Editing a nanobody against a DUF7344 domain-containing protein

A histidine on one of the target's helices met two aromatic rings of the starting nanobody, at a site otherwise rich in arginines. The target was a DUF7344 domain-containing protein from unclassified Halobacteriales, possibly just one domain of it. All structures and outcomes here were computed, and none was measured in an experiment.

Target sequence: MSTSSSPAERTGTADLTTDERHRLLSNDRRRATLAVLGDRTAPVKLADLAAAVANRMTDADAADEELVDRMKASLHHAHLPKMDSLGVVEYEPGTCRVESYRPVPDAAVI

Starting nanobody: QVQLVESGGGLVQVGGSLRLSCVVSGSIDGNYFIGWYRQAPGKRREMVADIYNPDDIYYAGSVKGRFTISRDNAKKTSYLQMNNVKPEDTGVYYCRLDSWPDYWGQGTQVTVSS

A model of the two together, with the target as the first chain:
Amino acid sequence: MSTSSSPAERTGTADLTTDERHRLLSNDRRRATLAVLGDRTAPVKLADLAAAVANRMTDADAADEELVDRMKASLHHAHLPKMDSLGVVEYEPGTCRVESYRPVPDAAVI
Amino acid sequence: QVQLVESGGGLVQVGGSLRLSCVVSGSIDGNYFIGWYRQAPGKRREMVADIYNPDDIYYAGSVKGRFTISRDNAKKTSYLQMNNVKPEDTGVYYCRLDSWPDYWGQGTQVTVSS
């Protein structure tokens, strides 16, 4: 607990309205993204995030490359920009990196 | 507010063709992918195809080369052209908007008969 923090990772939870939280958590890809980020230290590369998200969403031992690439596109174009606008993540589309994130309570329950 | 209405399902013979439509009503905020999913009896729902733009399309391996997805943004409609259908294509086909928030249609039945 008392280790000095070297990352710029934020520790507070995201400040979302009830409606924003409901909309955020209604999508399985966004829920998976939050779960993966909760297990990682920022920054997180889009490619690594997409692979982990795709793996959580398949019954197979690992998602194939096409599905991973599709998840990359979905996160890059739709989900990470919206999550950034809500203050849930800091997403840099030019470098394709999540630079920081804030936990969302109960996101992993789903 | 936002509704997705699928149509075009029905009975089709093995090797035949069928075209599904998904009409989106309401206003959608931000970028979105339009996708088609299917659920066969006793199986989980699986992604069949989705489209962001004409140059950014995904097909599941089981339908690649046989199905074609498109979207008409002016009509807010996605089409799924199903050619050379097989018995394993039987199921309920759902339209999905992968966006903010996530929207699903009620589904349209496709039954492939021999």

Numbering runs sequentially along each chain and follows no antibody scheme. Each mutant was built on, and compared with, the best design so far, called the baseline. Edited residues always belong to the binder, and the residues they touch belong to the target.

Mutant 1. Alanine went in place of Phe33 in CDR1, and phenylalanine in place of Tyr58 in CDR2. Phe33 had lain against the target's Arg70, Ala73, Ser74, His77 and Ala78, and Tyr58 against Glu66 and Arg70. The predicted effect was strongly negative, and no reliable pose emerged. Alanine removes an entire ring while the other edit removes only a hydroxyl, so position 33 was the likelier cause, though the pair could not be separated.

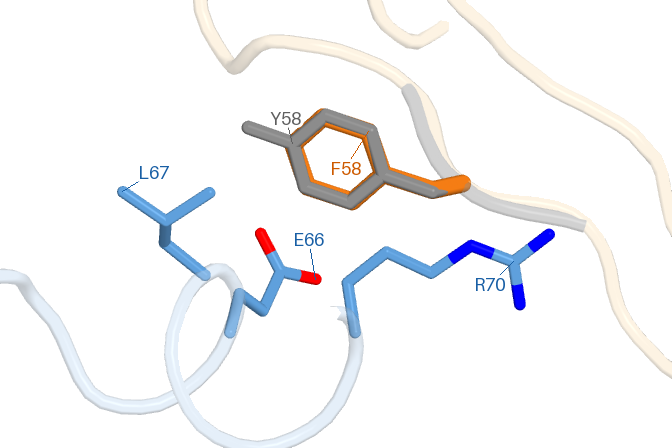
Phenylalanine in place of Tyr58, laid onto the earlier design's pose near Glu66, Leu67 and Arg70, with the old side chain gray, the new one orange and target residues blue. These views use one predicted model apiece and draw its polar contacts as dashes; the text follows the consensus of the predictions, so the two can differ.

Mutant 2. Glutamine was put in place of Tyr58, which had rested on the target's Glu66 and Arg70. The modelled interaction got much weaker, and the binder could not be placed with confidence. Glutamine can form hydrogen bonds, but it probably could not replace the broad face that a ring offers to a long arginine side chain.

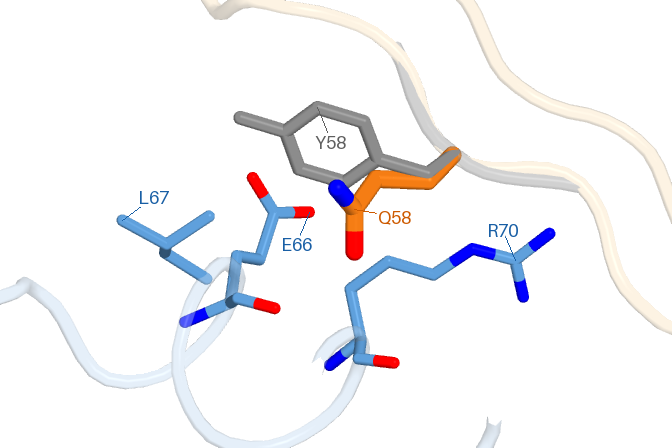
Glutamine in place of Tyr58, laid onto the earlier design's pose beside the target's Glu66, Leu67 and Arg70.

Mutant 3. This mutant had valine in place of Phe33 and isoleucine in place of Asp102 in CDR3. Phe33 had covered the target helix between Arg70 and Ala78, while Asp102 had touched and hydrogen-bonded to Asn27, close to the like charge of the target's Asp28. A large negative effect was predicted, with no trustworthy pose. Losing either the ring or the hydrogen bond could have contributed.

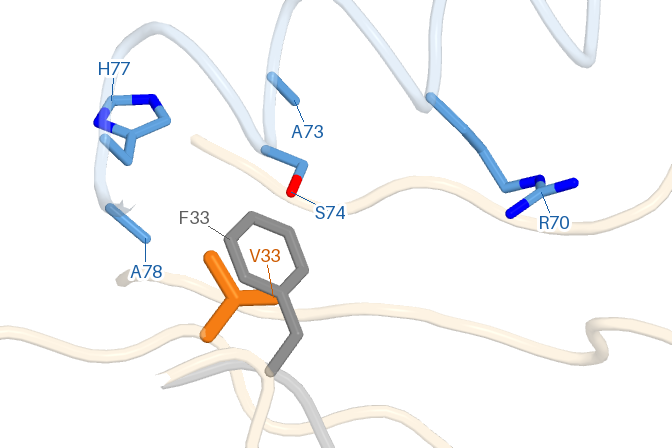
Valine in place of Phe33, with the target's Arg70, Ala73, Ser74, His77 and Ala78.

Mutant 4. Valine in place of Phe33 was now the only edit, at the ring that spanned the target's Arg70 to Ala78. Again the modelled interaction became far weaker and the pose was uncertain. This edit was therefore damaging by itself. Valine is hydrophobic, but it was probably too short to cover the surface around the target's small Ala73, Ser74 and Ala78.

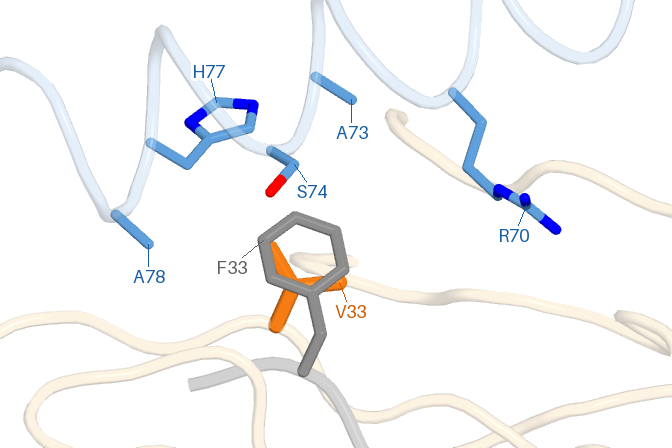
Valine in place of Phe33, facing the target helix at Arg70, Ala73, Ser74, His77 and Ala78.

Mutant 5. Serine stood in place of Tyr58, the ring against the target's Glu66 and Arg70. The predicted effect was severely negative, and the model settled on no dependable arrangement. Serine keeps a hydroxyl but holds it near the backbone, so the result suggested that tyrosine's reach and ring were what counted.

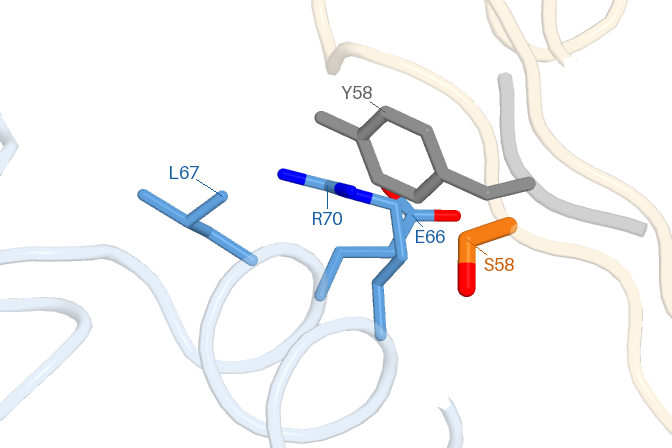
Serine in place of Tyr58, near the target's Glu66, Leu67 and Arg70.

Mutant 6. Asparagine came in place of Tyr58, again at the contact with the target's Glu66 and Arg70. Here too the modelled interaction weakened sharply, leaving no credible pose. Glutamine, serine and asparagine had now behaved alike, which pointed to a need for packing surface even among charged neighbours.

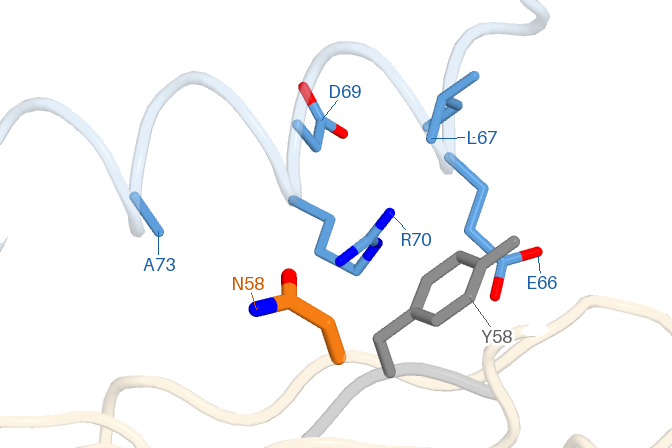
Asparagine in place of Tyr58, with the target's Glu66, Leu67, Asp69, Arg70 and Ala73.

Mutant 7. The edits were aspartate in place of Ile28 in CDR1 and glycine in place of Pro101 in CDR3. Ile28 had made no lasting contact, and Pro101 had leaned on the target's Arg23. The predicted effect was positive, and both edits entered the baseline.

Neither new residue touched the target steadily, but the interface shifted. The binder's Trp100 gained packing on the target's His79 and a backbone hydrogen bond to Arg30, while the binder's Asp29, Asn31 and Tyr37 lost polar contacts. Glycine may have let CDR3 settle differently, or the added negative charge may have suited this basic site. Neither edit could be credited alone.

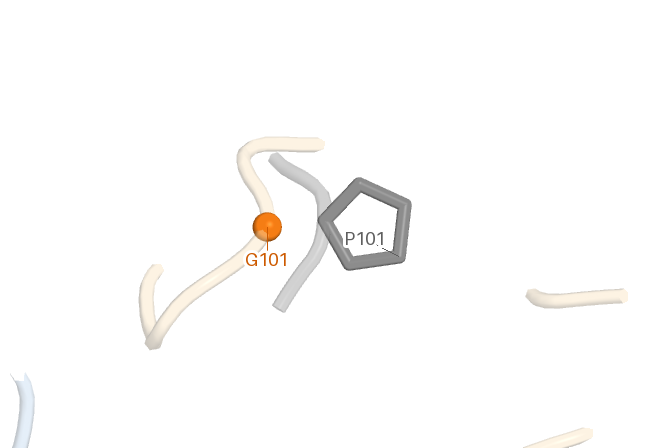
Glycine in place of Pro101, with the old binder laid onto the new pose and no target residue close enough to be drawn.

Mutant 8. Tryptophan went in place of Ser99 and methionine in place of Trp100, both in CDR3. Ser99 had only grazed the target's Ala78 and His79, whereas Trp100 had nestled among Leu24, Arg30, His79, Lys82, Met83 and Leu86, with a backbone hydrogen bond to Arg30. The modelled interaction got far weaker, and no convincing pose remained. Methionine may have underfilled that pocket, or the new tryptophan may have crowded the loop.

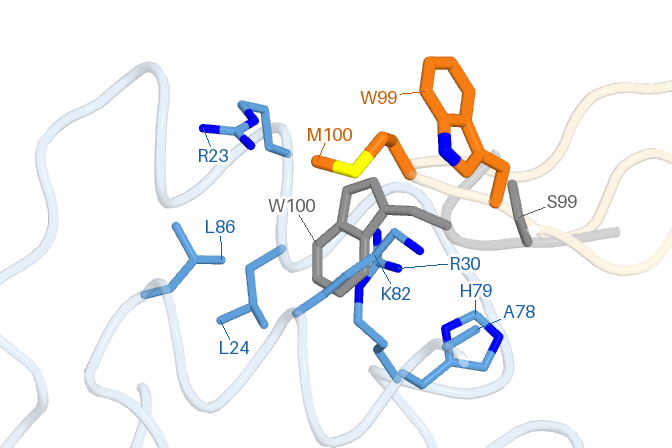
Tryptophan in place of Ser99 and methionine in place of Trp100, among the target's Arg23, Leu24, Arg30, Ala78, His79, Lys82 and Leu86.

Mutant 9. This one carried valine in place of Asp56 in CDR2 and glutamate in place of Asp98 in CDR3. Asp56 had hydrogen-bonded to the target's His77, and Asp98 had formed salt bridges with Arg29 and Arg70. The predicted effect was about neutral, so the baseline stayed.

Val56 packed against the target's His77. Glu98 kept the bridge to Arg29 and hydrogen-bonded to Asn27 and His79, but no longer paired with Arg70. Other contacts came and went, so the edits may have offset each other or each mattered little.

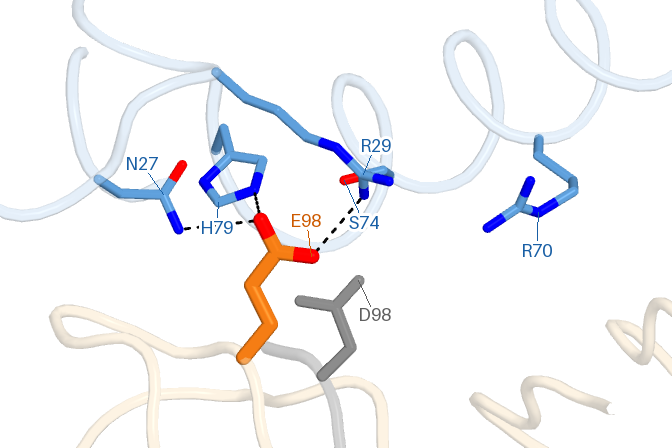
Glutamate in place of Asp98, with the target's Asn27, Arg29, Arg70, Ser74 and His79.

Mutant 10. Aspartate was put in place of Asn31 in CDR1, and phenylalanine in place of Tyr58. Asn31 had no steady partner in this baseline, while Tyr58 lay on the target's Glu66, Asp69, Arg70 and Ala73. The modelled interaction got stronger, and the pair was carried forward.

Asp31 made a backbone hydrogen bond with the target's Lys82, and Phe58 kept the packing on Asp69, Arg70 and Ala73. The binder's Asp28 also gained a backbone hydrogen bond with the target's Arg23. An acid near lysine plausibly helped, although neither edit was isolated. The hydroxyl at position 58 appeared dispensable, which made Ala33 the likelier problem in mutant 1.

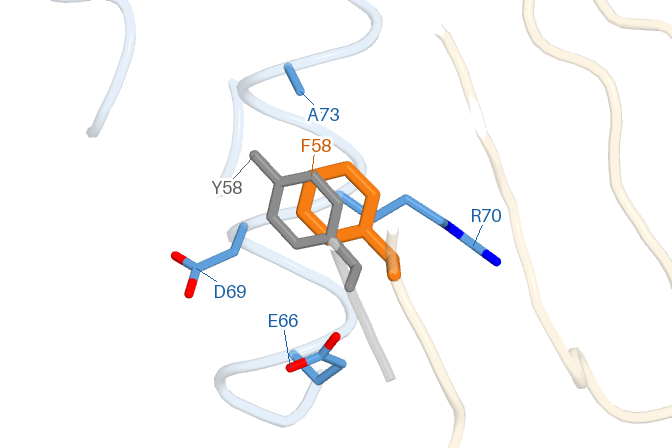
Phenylalanine in place of Tyr58, beside the target's Glu66, Asp69, Arg70 and Ala73.

Mutant 11. Valine in place of Asp56 was tried alone, at the residue hydrogen-bonded to the target's His77. The predicted effect was positive, and this mutant became the baseline. Val56 packed on the histidine, while the binder's Tyr37 lost a hydrogen bond to the target's Arg70. A small nonpolar group may suit the histidine ring better than a carboxylate, which is costly to take out of water. In mutant 9, the accompanying edit or the different baseline may have hidden this benefit.

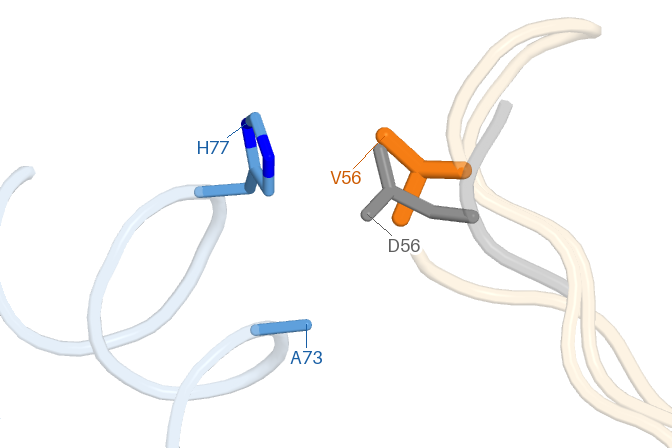
Valine in place of Asp56, next to the target's Ala73 and His77.

Mutant 12. Glycine went in place of Ser99, which had made backbone hydrogen bonds with the target's Asn27 and Arg30. The modelled interaction was essentially unchanged, and the edit was not kept. Gly99 made the same bonds, so this position seemed to work through its main chain. That fitted the possibility that tryptophan had been too bulky here in mutant 8.

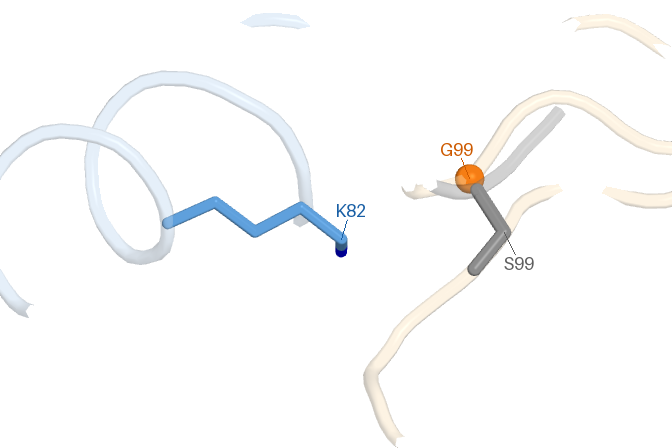
Glycine in place of Ser99, shown with the target's Lys82.

Mutant 13. The edits were leucine in place of Phe33 and glutamine in place of Gly101. Phe33 had covered the target's Ala73, Ser74, His77 and Ala78, and Gly101 had made a backbone hydrogen bond with Asn27. The predicted effect was heavily negative.

Leu33 reached only Ala78, and Gln101 touched Ser26 without keeping the bond to Asn27. The binder's Asp28, Asp31 and Val56 also lost their contacts. The reduced coverage at position 33 agreed with the earlier variants there, but glutamine may have disturbed CDR3 as well.

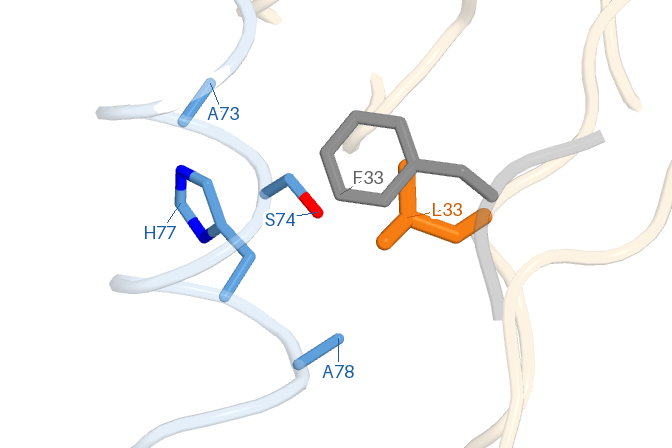
Leucine in place of Phe33, with the target's Ala73, Ser74, His77 and Ala78.

Mutant 14. Isoleucine came in place of Phe58, and lysine in place of Arg96 in CDR3. Phe58 had rested on the target's Asp69, Arg70 and Ala73, while Arg96 had sat near the like-charged Arg29. The modelled interaction got weaker. Ile58 touched only Arg70, and Lys96 left a positive charge beside Arg29. The smaller packing surface at position 58 was a plausible cause, though lysine may have shared in it.

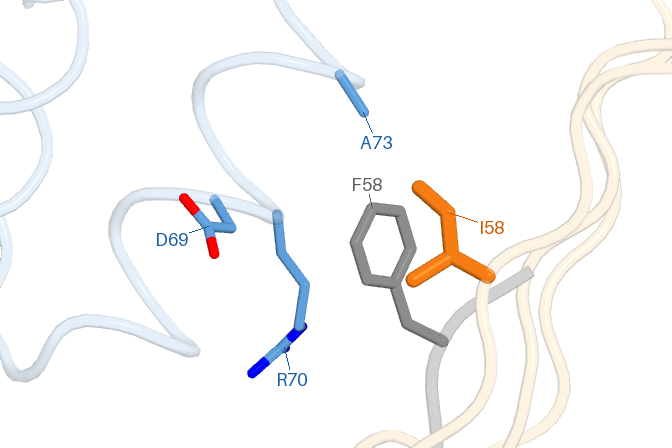
Isoleucine in place of Phe58, against the target's Asp69, Arg70 and Ala73.

Mutant 15. Isoleucine in place of Asp28 and asparagine in place of Asp31 restored the starting CDR1. The aspartates had made backbone hydrogen bonds with the target's Arg23 and Lys82, respectively. A strongly negative effect was predicted.

Ile28 had no steady contact, and Asn31 turned to the target's His77, which the binder's Val56 no longer touched. The binder's Asp98 and Ser99 also lost hydrogen bonds to the target's Asn27. At least one aspartate evidently mattered, perhaps by orienting the loop toward the basic residues.

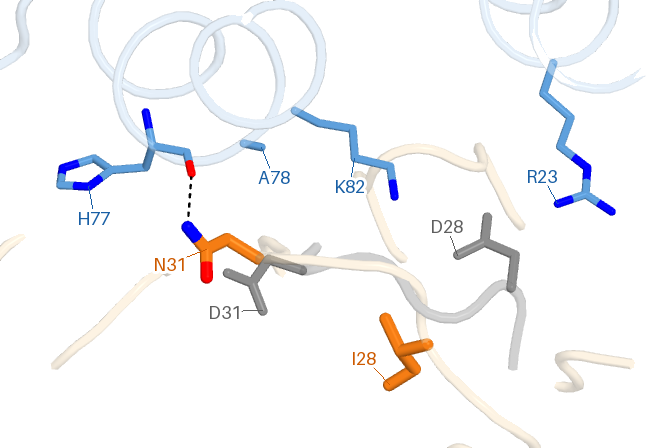
Isoleucine in place of Asp28 and asparagine in place of Asp31, with the target's Arg23, His77, Ala78 and Lys82.

Mutant 16. Glycine was put in place of Arg96, whose only notable neighbour on the target was the like-charged Arg29. The modelled interaction got much weaker. Gly96 made no steady contact, and the binder's Asp28, Phe33 and Val56 lost contacts with the target's Arg23, Ala78 and His77, respectively. Removing a repulsion should have helped, so the contacts at position 96 did not explain the result. The arginine may have supported the shape of CDR3.

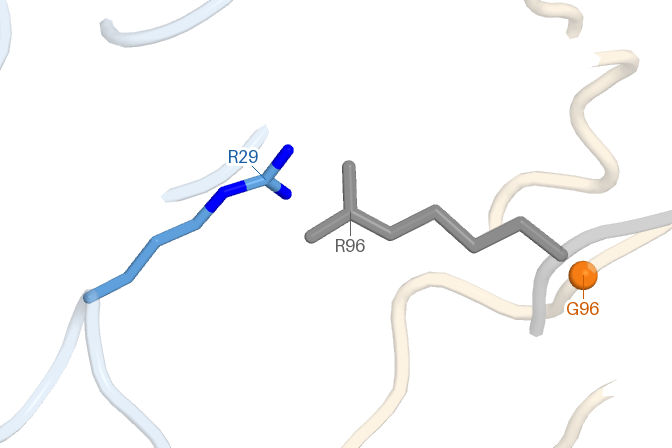
Glycine in place of Arg96, near the target's Arg29.

Mutant 17. Valine stood in place of Tyr52, a CDR2 ring lying against the target's His77. The predicted effect was negative. Val52 still touched the histidine, but the binder's Phe33 lost its packing on the target's His77 and Ala78. The tyrosine may therefore have helped to seat its aromatic neighbour as well as covering the target itself.

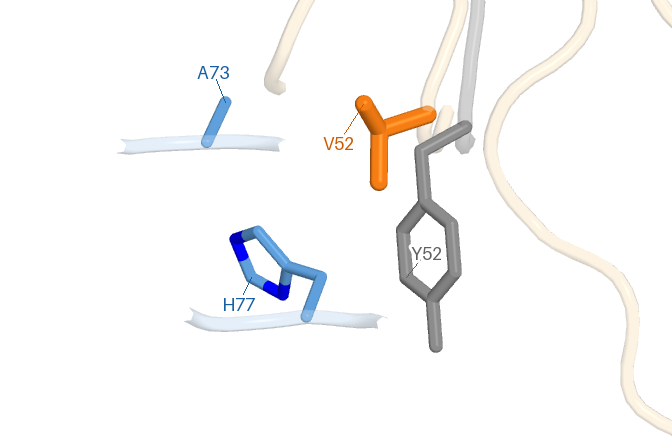
Valine in place of Tyr52, with the target's Ala73 and His77.

Mutant 18. Threonine went in place of Tyr52, at the same contact with the target's His77. Once more the modelled interaction weakened. Thr52 merely brushed Ala73, and the binder's Val56 lost the histidine while its Pro54 moved onto it. Valine and threonine are similar in shape but differ in polarity, so their shared result suggested that the missing ring was responsible.

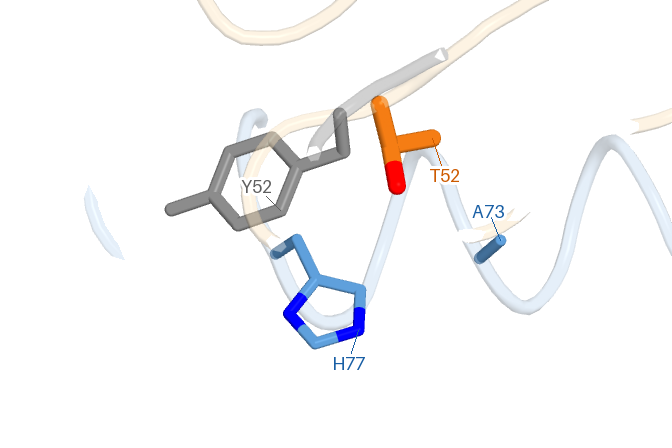
Threonine in place of Tyr52, beside the target's Ala73 and His77.

Mutant 19. This mutant had valine in place of Phe58 and tryptophan in place of Arg96. Phe58 had packed on the target's Asp69, Arg70 and Ala73, and Arg96 had lain close to Arg29. The predicted effect came out negative. Both new side chains touched Arg70, but position 58 no longer reached Asp69 or Ala73. This echoed isoleucine in mutant 14, although in both cases the edit at position 96 could have contributed.

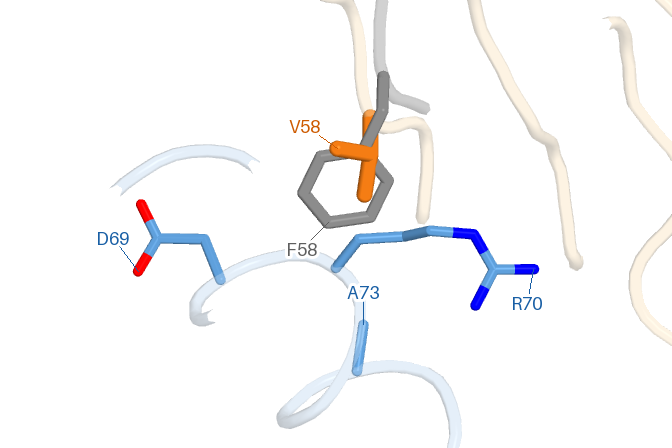
Valine in place of Phe58, with the target's Asp69, Arg70 and Ala73.

The best design overall was mutant 11. It had aspartate in place of Ile28 and of Asn31, valine in place of Asp56, phenylalanine in place of Tyr58 and glycine in place of Pro101. Its modelled interaction was far stronger than that of the starting nanobody, and its interface was predicted with confidence.

Final nanobody: QVQLVESGGGLVQVGGSLRLSCVVSGSDDGDYFIGWYRQAPGKRREMVADIYNPDVIFYAGSVKGRFTISRDNAKKTSYLQMNNVKPEDTGVYYCRLDSWGDYWGQGTQVTVSS

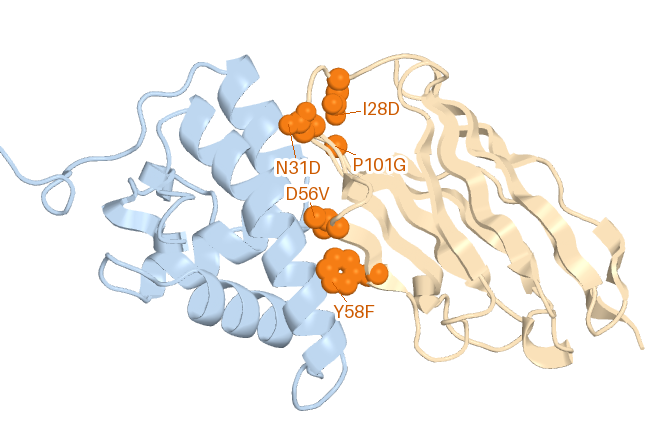
The whole final complex, with the target pale blue, the binder pale orange and the side chains that differ from the start as orange spheres.

Against this target, the predictions favored aromatic rings along the helix bearing Arg70 and His77. The binder's Phe33 covered the target's Ala73, Ser74, His77 and Ala78, its Tyr52 lay on His77, and its Phe58 lay on Asp69, Arg70 and Ala73. A nonpolar valine at binder position 56 added to the packing on the histidine.

Near the target's Arg23 and Lys82, the predictions favored an acidic CDR1, with aspartates at binder positions 28 and 31. In CDR3, the preferred design had an acid at 98 paired with the target's Arg29, small residues at 99 and 101 making backbone hydrogen bonds, and Trp100 packed among the target's Arg23, Arg30, Lys82 and Leu86. The tryptophan's contribution was never tested alone. The framework's Arg44 and Lys64 formed salt bridges with the target's Asp59 and Glu66 and were never edited.

The predictions argued against trading the rings at binder positions 33, 52 and 58 for smaller aliphatic or polar side chains, and against reverting both CDR1 aspartates. They also favored keeping the binder's Arg96, despite the like charge beside it.